Engineer: A tryptophan stands out on a strand of the target, the archaeal hydrogenase assembly protein HypC. How does an antibody Fv fare there?

Target: MCLSVPAKVLEVRGDRAVVTSRGWTREVDASHVDALVGGYLLVQGGVAMMAIDAREAEEILAAWDEVEAAGDA

Starting Fv, numbered sequentially along each chain: VH: EVQLLESGGGLVQPGGSLRLSCAASGFTLDYGTMAWVRQAPGKGLEWVSLLNLIEDKTYYADSVKGRFTISRDNSKNTLFLQMNRLRVEDTAVYFCVRGSVEMGGALDLWGRGTLVTVSS VL: DIQMTQSPSTLSASVGDRVTMTCRASQTVGNYLAWYQQKPGKAPKLLIYQASSLQSGIPSRFSGSGSGTEFTLTISSLQPDDVATYYCQQHSYGATFGLGTKVEIK

Computed backbone of the complex, before any changes:
């Protein structure tokens, strides 16, 4: 299974969350995780698989930096 | 009812500047994602810049970073793209687009585009 | 960036033919995959969102399938009005367009 990129939670709407990845915004199924605004989720197939903390998210994003714009926050 | 209308394209010399406008009607520029996508003559589509309206944060493709600035004016319901230090390879039709949160980020609304030609 | 590879680059078919084109992502994009139709001189138009959902106002002869890394757009019975270039786009991580498949009537 390919490594998922963290998506930052912008809003929580019951069992769904609005997240962003590199600025693009989408709604995801968050029924299986505790989504918190400002937190990060690993998303696959439109479903949040797990919540991760900001440190974990930063580490994963740094590993992706070779294929993305310089680390932005 | 709902539409985006770009303006401000034209002919400019390399090194010059141009400001594109995108007037939104039928909805308010206060939520979701707005972006600029360009298409060079005979070529495919390339995203250029976006504004995340929930975060109020801007993002740029590497090819334009430092040269282009996306912004908005809520009182005019208008998105802008300021393009500085233009290069011949920036020649393209520039589309203003809206990303739909509910459609997973798909671009559900496109303007007609405005042509920018950069040549001596 | 996630690379999007569309094939074929050009597709010629007769009116009434079933037409299939593919889009492959270099990494999984889940179902965050859209298809657009662009006719010459016009802006692109959204056809399919979330890999398989048909946008309002789009004829039912268009369908999308796939998930993860492999996606297909199908036109069940090609019509003259379907002559266009078709682009896929992922928006799971950033946004990346494929290079397009140009569909022609032979």
């Amino acid at each position: 299974m390919c490594l998922s990129v963290p998506a930052k939670v912008l809003e929580v709407r019951g069992d769904r969350a609005v997240v962003t990845s590199r600025g693009w915004t989408r709604e995801v199924d968050a029924s299986h995780v505790d989504a918190l605004v400002g937190g990060y989720l690993l998303v696959q197939g439109g479903v949040a698989m797990m919540a991760i903390d900001a440190r974990e998210a930063e580490e994963i994003l740094a590993a992706w930096d070779e294929v993305e714009a310089a680390g932005d926050a | 009812e709902v539409q985006l209308l770009e303006s401000g394209g034209g002919l400019v010399q390399p090194g010059g500047s141009l400001r594109l406008s995108c007037a939104a009607s039928g909805f308010t520029l206060d939520y979701g994602t707005m972006a600029w996508v360009r298409q060079a003559p005979g070529k495919g589509l390339e995203w250029v810049s976006l504004l995340n309206l929930i975060e109020d944060k801007t993002y740029y493709a590497d090819s334009v970073k430092g040269r282009f600035t996306i912004s908005r004016d809520n009182s005019k319901n208008t998105l802008f793209l300021q393009m500085n230090r233009l290069r011949v390879e920036d020649t393209a039709v520039y589309f203003c687009v809206r990303g739909s949160v509910e459609m997973g980020g798909a671009l559900d609304l496109w303007g007609r585009g405005t042509l920018v030609t950069v040549s001596s | 960036d996630i690379q999007m590879t569309q094939s074929p680059s050009t597709l010629s078919a007769s009116v009434g033919d079933r037409v299939t084109m593919t889009c492959r992502a270099s990494q999984t994009v889940g179902n965050y995959l859209a298809w657009y139709q662009q006719k010459p001189g016009k802006a692109p138009k959204l056809l399919i969102y979330q890999a398989s959902s048909l946008q309002s106002g789009i004829p039912s002869r268009f369908s999308g399938s796939g998930s993860g890394t492999e996606f297909t757009l199908t036109i069940s019975s090609l019509q003259p009005d379907d002559v266009a270039t078709y682009y896929c786009q992922q928006h799971s991580y950033g946004a990346t367009f494929g290079l397009g498949t140009k569909v022609e009537i032979k």

Analyst: That is target W24, between G23 and T25. All structures and outcomes here come from computation, not measurement. Each step is compared with the parent, the best design so far.

Engineer: What about heavy-chain Y31->S with light-chain H91->N and S92->D?

Analyst: Predicted binding is about unchanged, so the parent stays. Light-chain D92 forms a salt bridge with target R26, but heavy-chain S31 loses tyrosine's hydrogen bonds to target E11 and R13. Gain and loss may cancel.

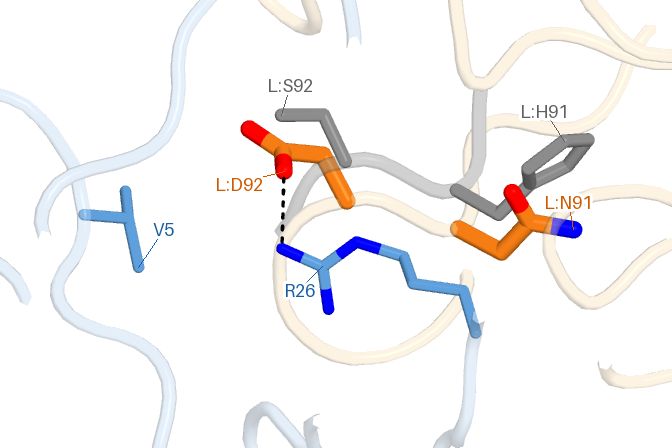
Light-chain S92->D and H91->N near target V5 and R26, with old side chains gray, new ones orange and target residues blue. Throughout, dashed lines are the polar contacts of just the one model drawn; the description keeps to bonds found in a majority of the models.

Engineer: Heavy-chain L50->N with light-chain Y32->R and Y93->F?

Analyst: This is superior by the score and becomes the parent. Heavy-chain N50 adds hydrogen bonds to target W24 and the R22 and G23 backbone. Light-chain F93 gives up a hydrogen bond to target R22 and meets hydrophobic L3 and V5. Light-chain R32 bonds to the target's E27 backbone, though near positive R16. No single substitution can take credit.

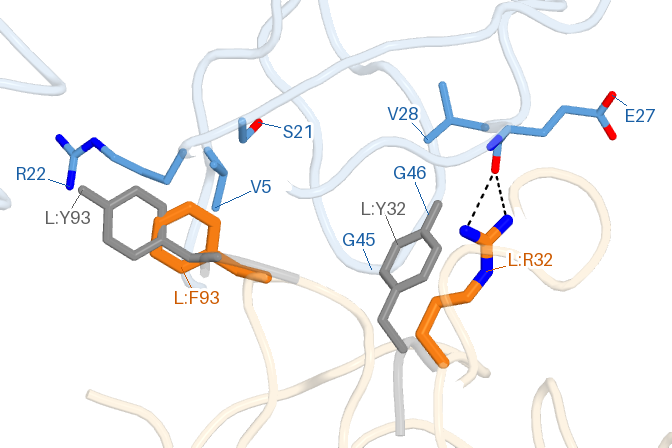
Light-chain Y93->F and Y32->R near target V5, R22 and E27.

Engineer: Heavy-chain N50->K with light-chain G30->Y and F93->I?

Analyst: Predicted binding falls sharply. No reliable complex emerges, so any explanation is tentative, but lysine may be too long for asparagine's place against target W24.

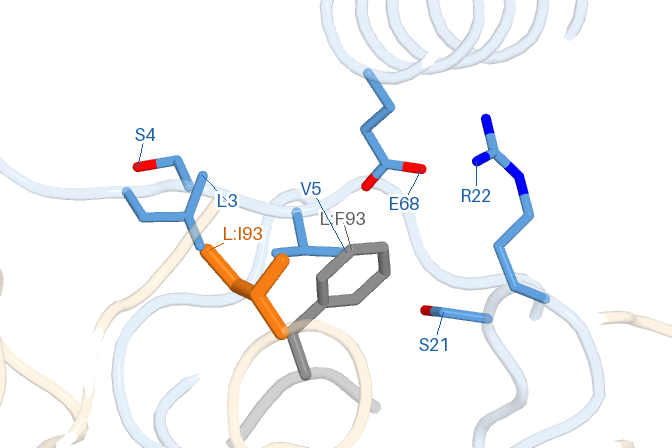
Light-chain F93->I, overlaid on the parent's pose, near target L3, V5 and R22.

Engineer: Heavy-chain I54->L and G105->R with light-chain V29->T?

Analyst: They are expected to reduce affinity greatly, and the placement is uncertain. Heavy-chain G105 lies near target R26, where another arginine could bring crowding and repulsion.

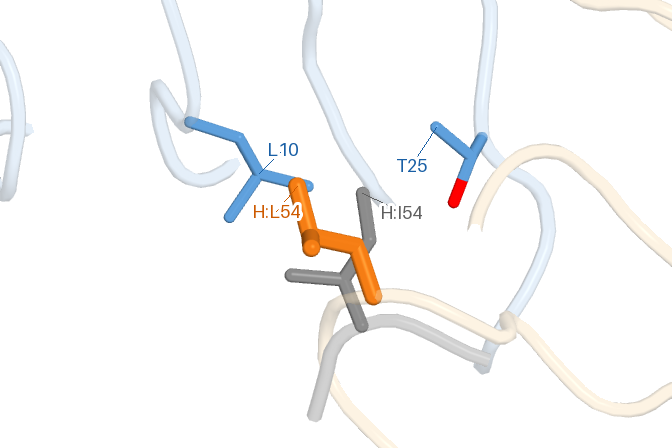
Heavy-chain I54->L, overlaid on the parent's pose, near target L10 and T25.

Engineer: Light-chain N31->A, R32->S and A95->V?

Analyst: The result is inferior by the score. Light-chain S32 hydrogen-bonds to target R26 but loses arginine's contacts with E27 and G46. Light-chain V95 still meets target W24, while heavy-chain W47 loses it, perhaps displaced by the larger neighbor.

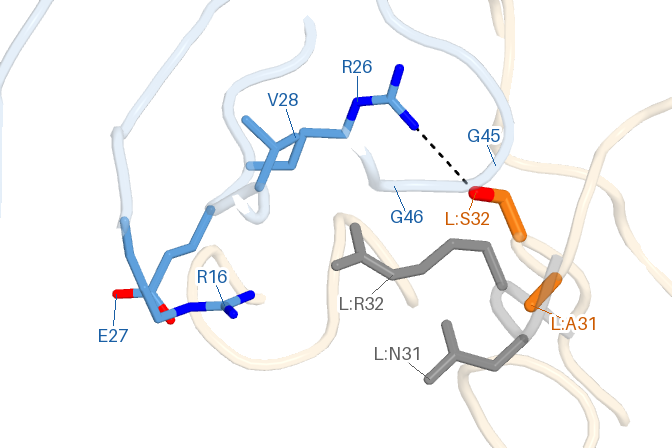
Light-chain R32->S and N31->A near target R26, E27 and G46.

Engineer: Heavy-chain N52->S, Y59->E and G104->W?

Analyst: These are predicted to diminish binding greatly. Heavy-chain S52 keeps the hydrogen bond to target T20, and heavy-chain W104 reaches target E27 and V28. Heavy-chain E59 pairs with target R22 but loses G23 and approaches negative E68. That repulsion may outweigh the new contacts.

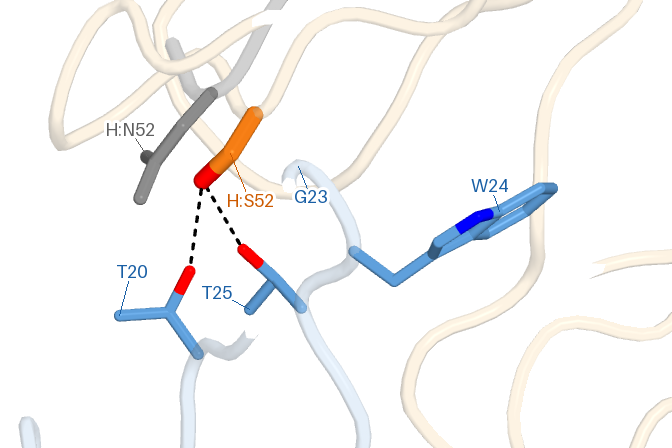
Heavy-chain N52->S near target T20, G23 and T25.

Engineer: Heavy-chain G32->Q and T33->Q with light-chain F93->S?

Analyst: By the score, this is far inferior, with no dependable structure. The parent's heavy-chain T33 bonds to the target backbone on both sides of W24, where glutamine may not fit. Serine also removes the light-chain ring against target V5.

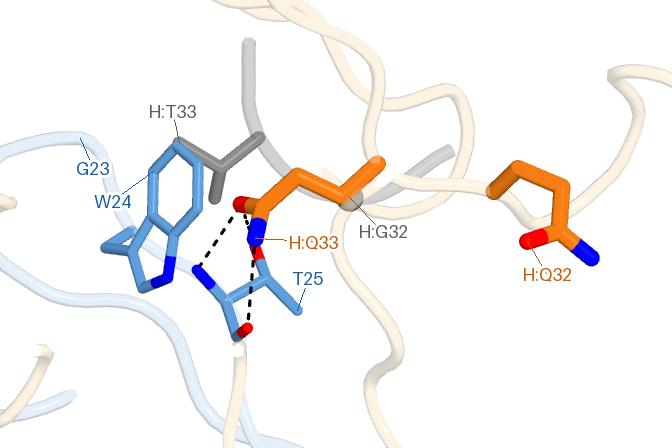
Heavy-chain T33->Q and G32->Q near target G23, W24 and T25.

Engineer: Heavy-chain N50->L with light-chain S92->D?

Analyst: Expected affinity holds about level, and the parent stays. Heavy-chain L50 replaces hydrogen bonds with nonpolar contact at target G23 and W24. Light-chain D92 bonds to the target's G45 and G46 backbone, without a salt bridge to R26.

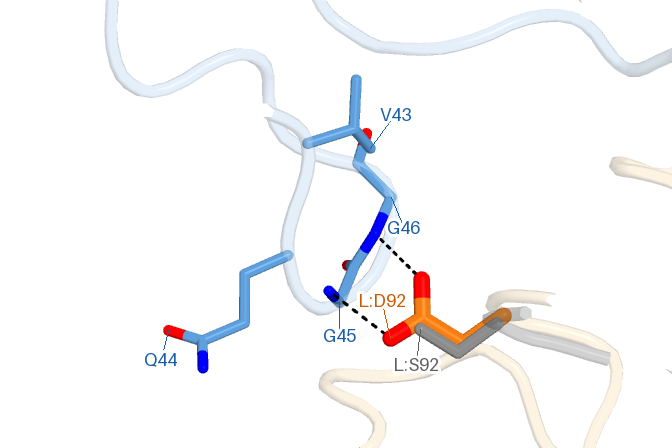
Light-chain S92->D near target G45 and G46.

Engineer: Heavy-chain T33->A and Y59->I with light-chain F93->Y?

Analyst: A large drop in binding is predicted. Heavy-chain A33 loses threonine's hydrogen bonds, and heavy-chain I59 retains target R22 and G23. Light-chain Y93 finds backbone bonds but loses target S21 and R22. A looser hold around target W24 may contribute.

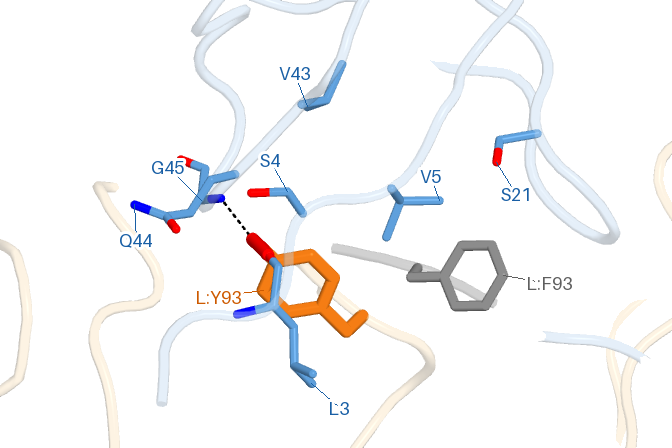
Light-chain F93->Y near target L3, V5 and G45.

Engineer: Heavy-chain Y31->T and V101->I with light-chain S92->Y?

Analyst: The variant is far inferior by the score and cannot be placed reliably. Threonine probably cannot reach target E11 and R13, and tyrosine may crowd target G45.

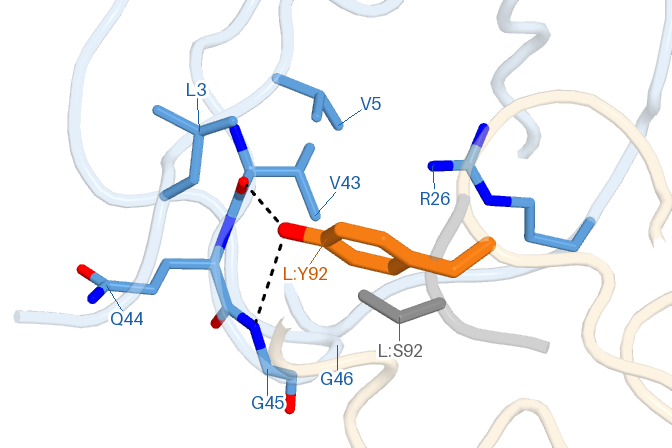
Light-chain S92->Y near target R26, G45 and G46.

Engineer: Heavy-chain T33->V with light-chain G30->A?

Analyst: These are expected to reduce affinity steeply, leaving the binding mode unresolved. Valine matches threonine's shape but lacks a hydroxyl for the target backbone. Alanine could also strain the light-chain loop.

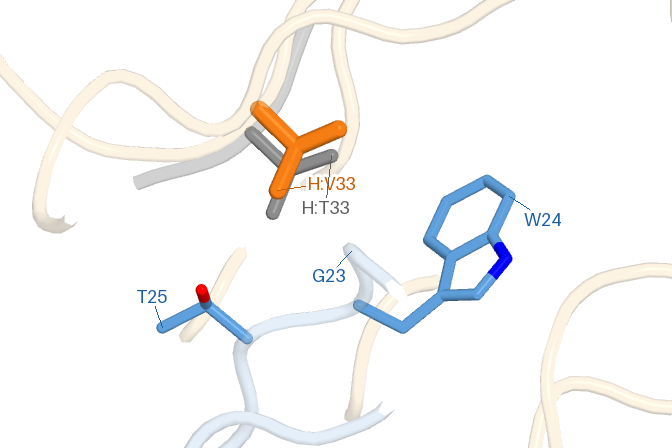
Heavy-chain T33->V near target G23, W24 and T25.

Engineer: Heavy-chain N50->D, E55->W and G105->E?

Analyst: Predicted binding is much weaker, without a credible complex. Tryptophan cannot keep heavy-chain E55's salt bridge to target K8, and aspartate cannot donate hydrogen bonds to the target backbone as asparagine can.

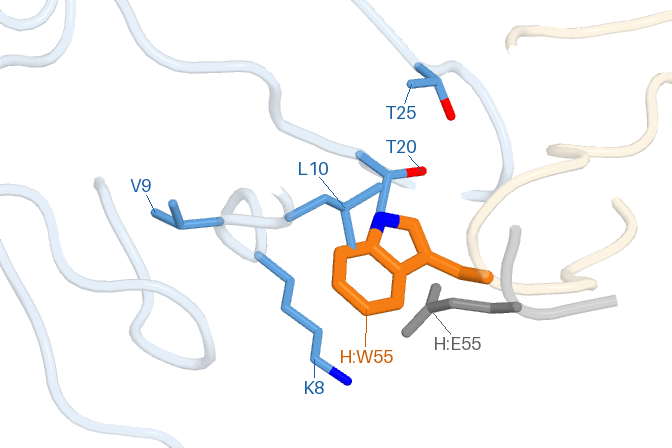
Heavy-chain E55->W, overlaid on the parent's pose, near target K8 and L10.

Engineer: Heavy-chain Y59->D with light-chain N31->L and S92->R?

Analyst: The set is predicted to diminish binding severely, and its position is unclear. Aspartate removes the ring against target R22 and G23, while arginine may repel target R26.

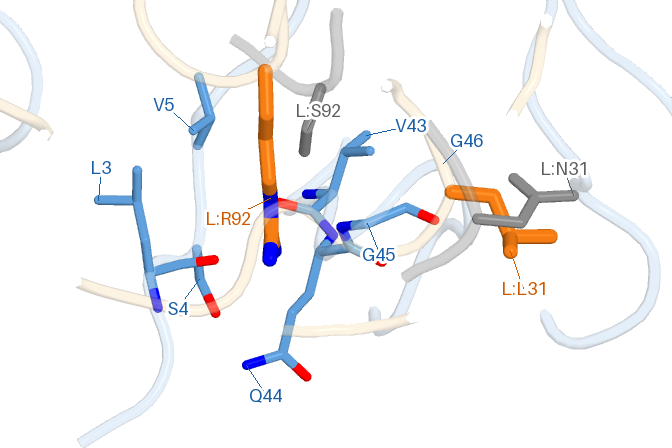
Light-chain S92->R and N31->L, overlaid on the parent's pose, near target V5 and G45.

Engineer: Heavy-chain Y31->D and G104->T with light-chain G94->I?

Analyst: This is much inferior by the score, with no trustworthy arrangement. Aspartate could repel target E11, and replacing both glycines may distort loops that skirt target W24 through E27.

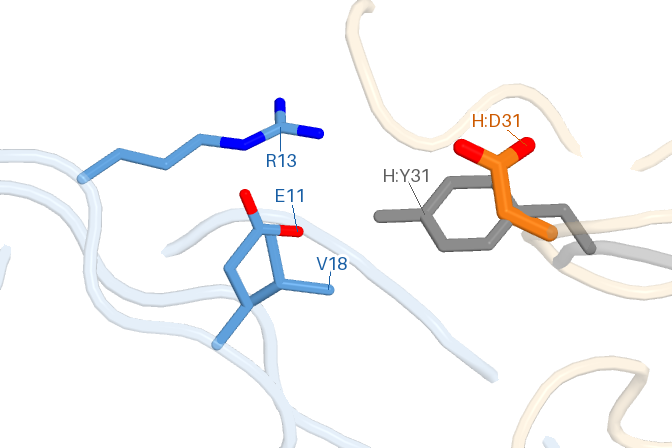
Heavy-chain Y31->D near target E11, R13 and V18.

Engineer: Heavy-chain N50->L with light-chain R32->Y and S92->D?

Analyst: Together they are predicted to boost binding, giving a new parent. Light-chain Y32 rests against target R26, G45 and G46, and light-chain D92 forms a salt bridge with R26. The other two substitutions made little difference without tyrosine, so its return appears decisive here, perhaps by removing a positive charge near target R16 and R26.

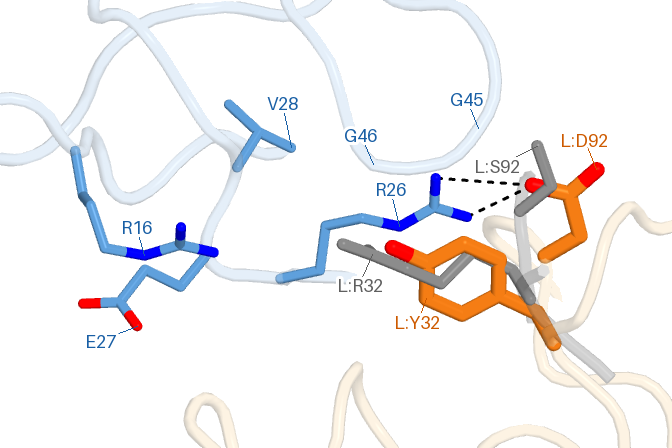
Light-chain R32->Y and S92->D near target R16, R26 and G46.

Engineer: Heavy-chain V101->W with light-chain D92->E and A95->Y?

Analyst: Expected affinity drops greatly. Light-chain E92 keeps the salt bridge, and light-chain Y95 still meets target W24. However, heavy-chain W101 loses target V18, and heavy-chain E102 loses its salt bridge to target R13. The added bulk may displace that loop.

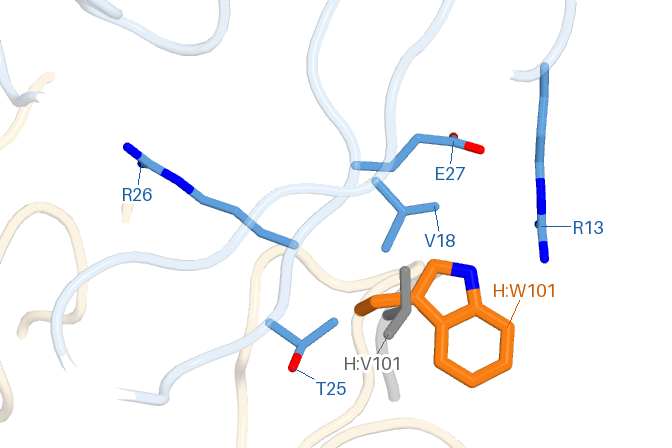
Heavy-chain V101->W near target R13, V18 and R26.

Engineer: Heavy-chain I54->V and E102->N with light-chain F93->Y?

Analyst: The variant is inferior by the score, and the pose shifts. Heavy-chain N102 keeps only a hydrogen bond to target R13. Light-chain Y93 leaves the patch around target V5, V19 and V43 for R22 and E68, suggesting its hydroxyl prefers polar surroundings.

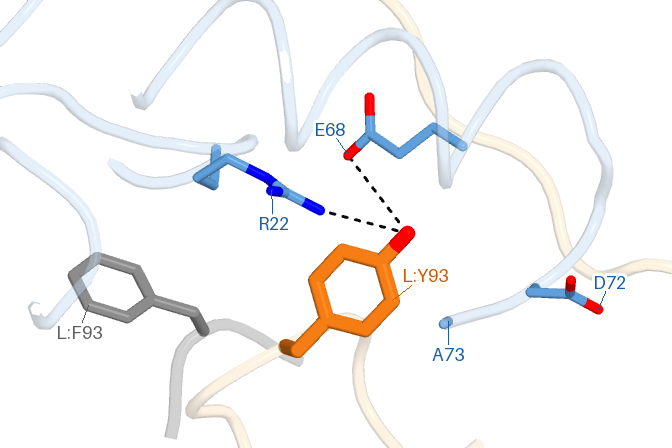
Light-chain F93->Y, with the parent overlaid on the new pose, near target R22 and E68.

Engineer: Heavy-chain V101->I and A106->V?

Analyst: The pair is expected to enhance affinity and is carried forward. Heavy-chain I101 keeps valine's contacts with target V18 and T25 through E27, and makes a backbone hydrogen bond with E27. Isoleucine may fill the space better, so its earlier loss may reflect the accompanying substitutions. Heavy-chain V106 has no steady contact, leaving its contribution unexplained.

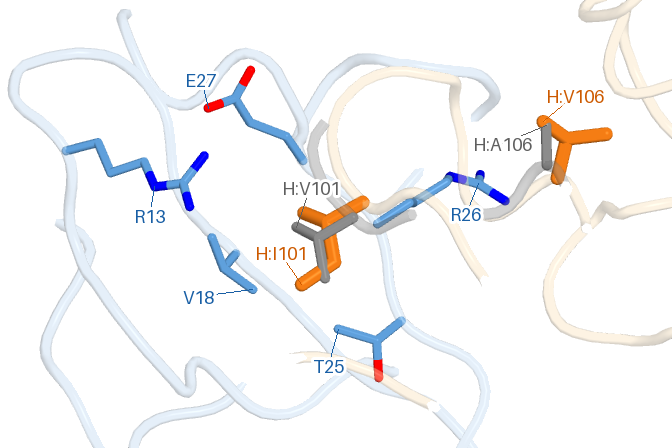
Heavy-chain V101->I and A106->V near target V18, R26 and E27.

Engineer: Which design is best overall?

Analyst: That one, far superior to the start by the score and with a confidently predicted interface. It carries heavy-chain V101->I and A106->V and light-chain S92->D and Y93->F.

Final Fv: VH: EVQLLESGGGLVQPGGSLRLSCAASGFTLDYGTMAWVRQAPGKGLEWVSLLNLIEDKTYYADSVKGRFTISRDNSKNTLFLQMNRLRVEDTAVYFCVRGSIEMGGVLDLWGRGTLVTVSS VL: DIQMTQSPSTLSASVGDRVTMTCRASQTVGNYLAWYQQKPGKAPKLLIYQASSLQSGIPSRFSGSGSGTEFTLTISSLQPDDVATYYCQQHDFGATFGLGTKVEIK

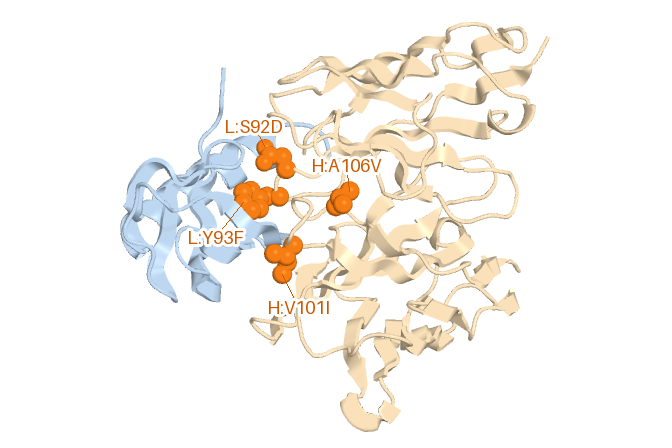
The final complex, target pale blue and binder pale orange, with side chains that differ from the start as orange spheres.

Engineer: What does this target want from a binder?

Analyst: The predictions favor nonpolar cover for target W24, from heavy-chain W47 and L50 and light-chain A95 and F93. That phenylalanine also fills the hydrophobic patch at target V5, V19 and V43. Target R26 suits aromatic light-chain Y32 beside acidic light-chain D92.

On the heavy chain, they favor a branched aliphatic residue at 101 along the target strand, acidic E102 for target R13, and hydrogen bonding from Y31 to target E11 and R13 and from N52 to target T20 and T25. Heavy-chain T33 and Y59 seem worth keeping.

They disfavor added positive charge near target R26, larger residues replacing the loop glycines, tryptophan at heavy-chain 101 and a hydroxyl at light-chain 93, though each warning rests on substitutions made in groups.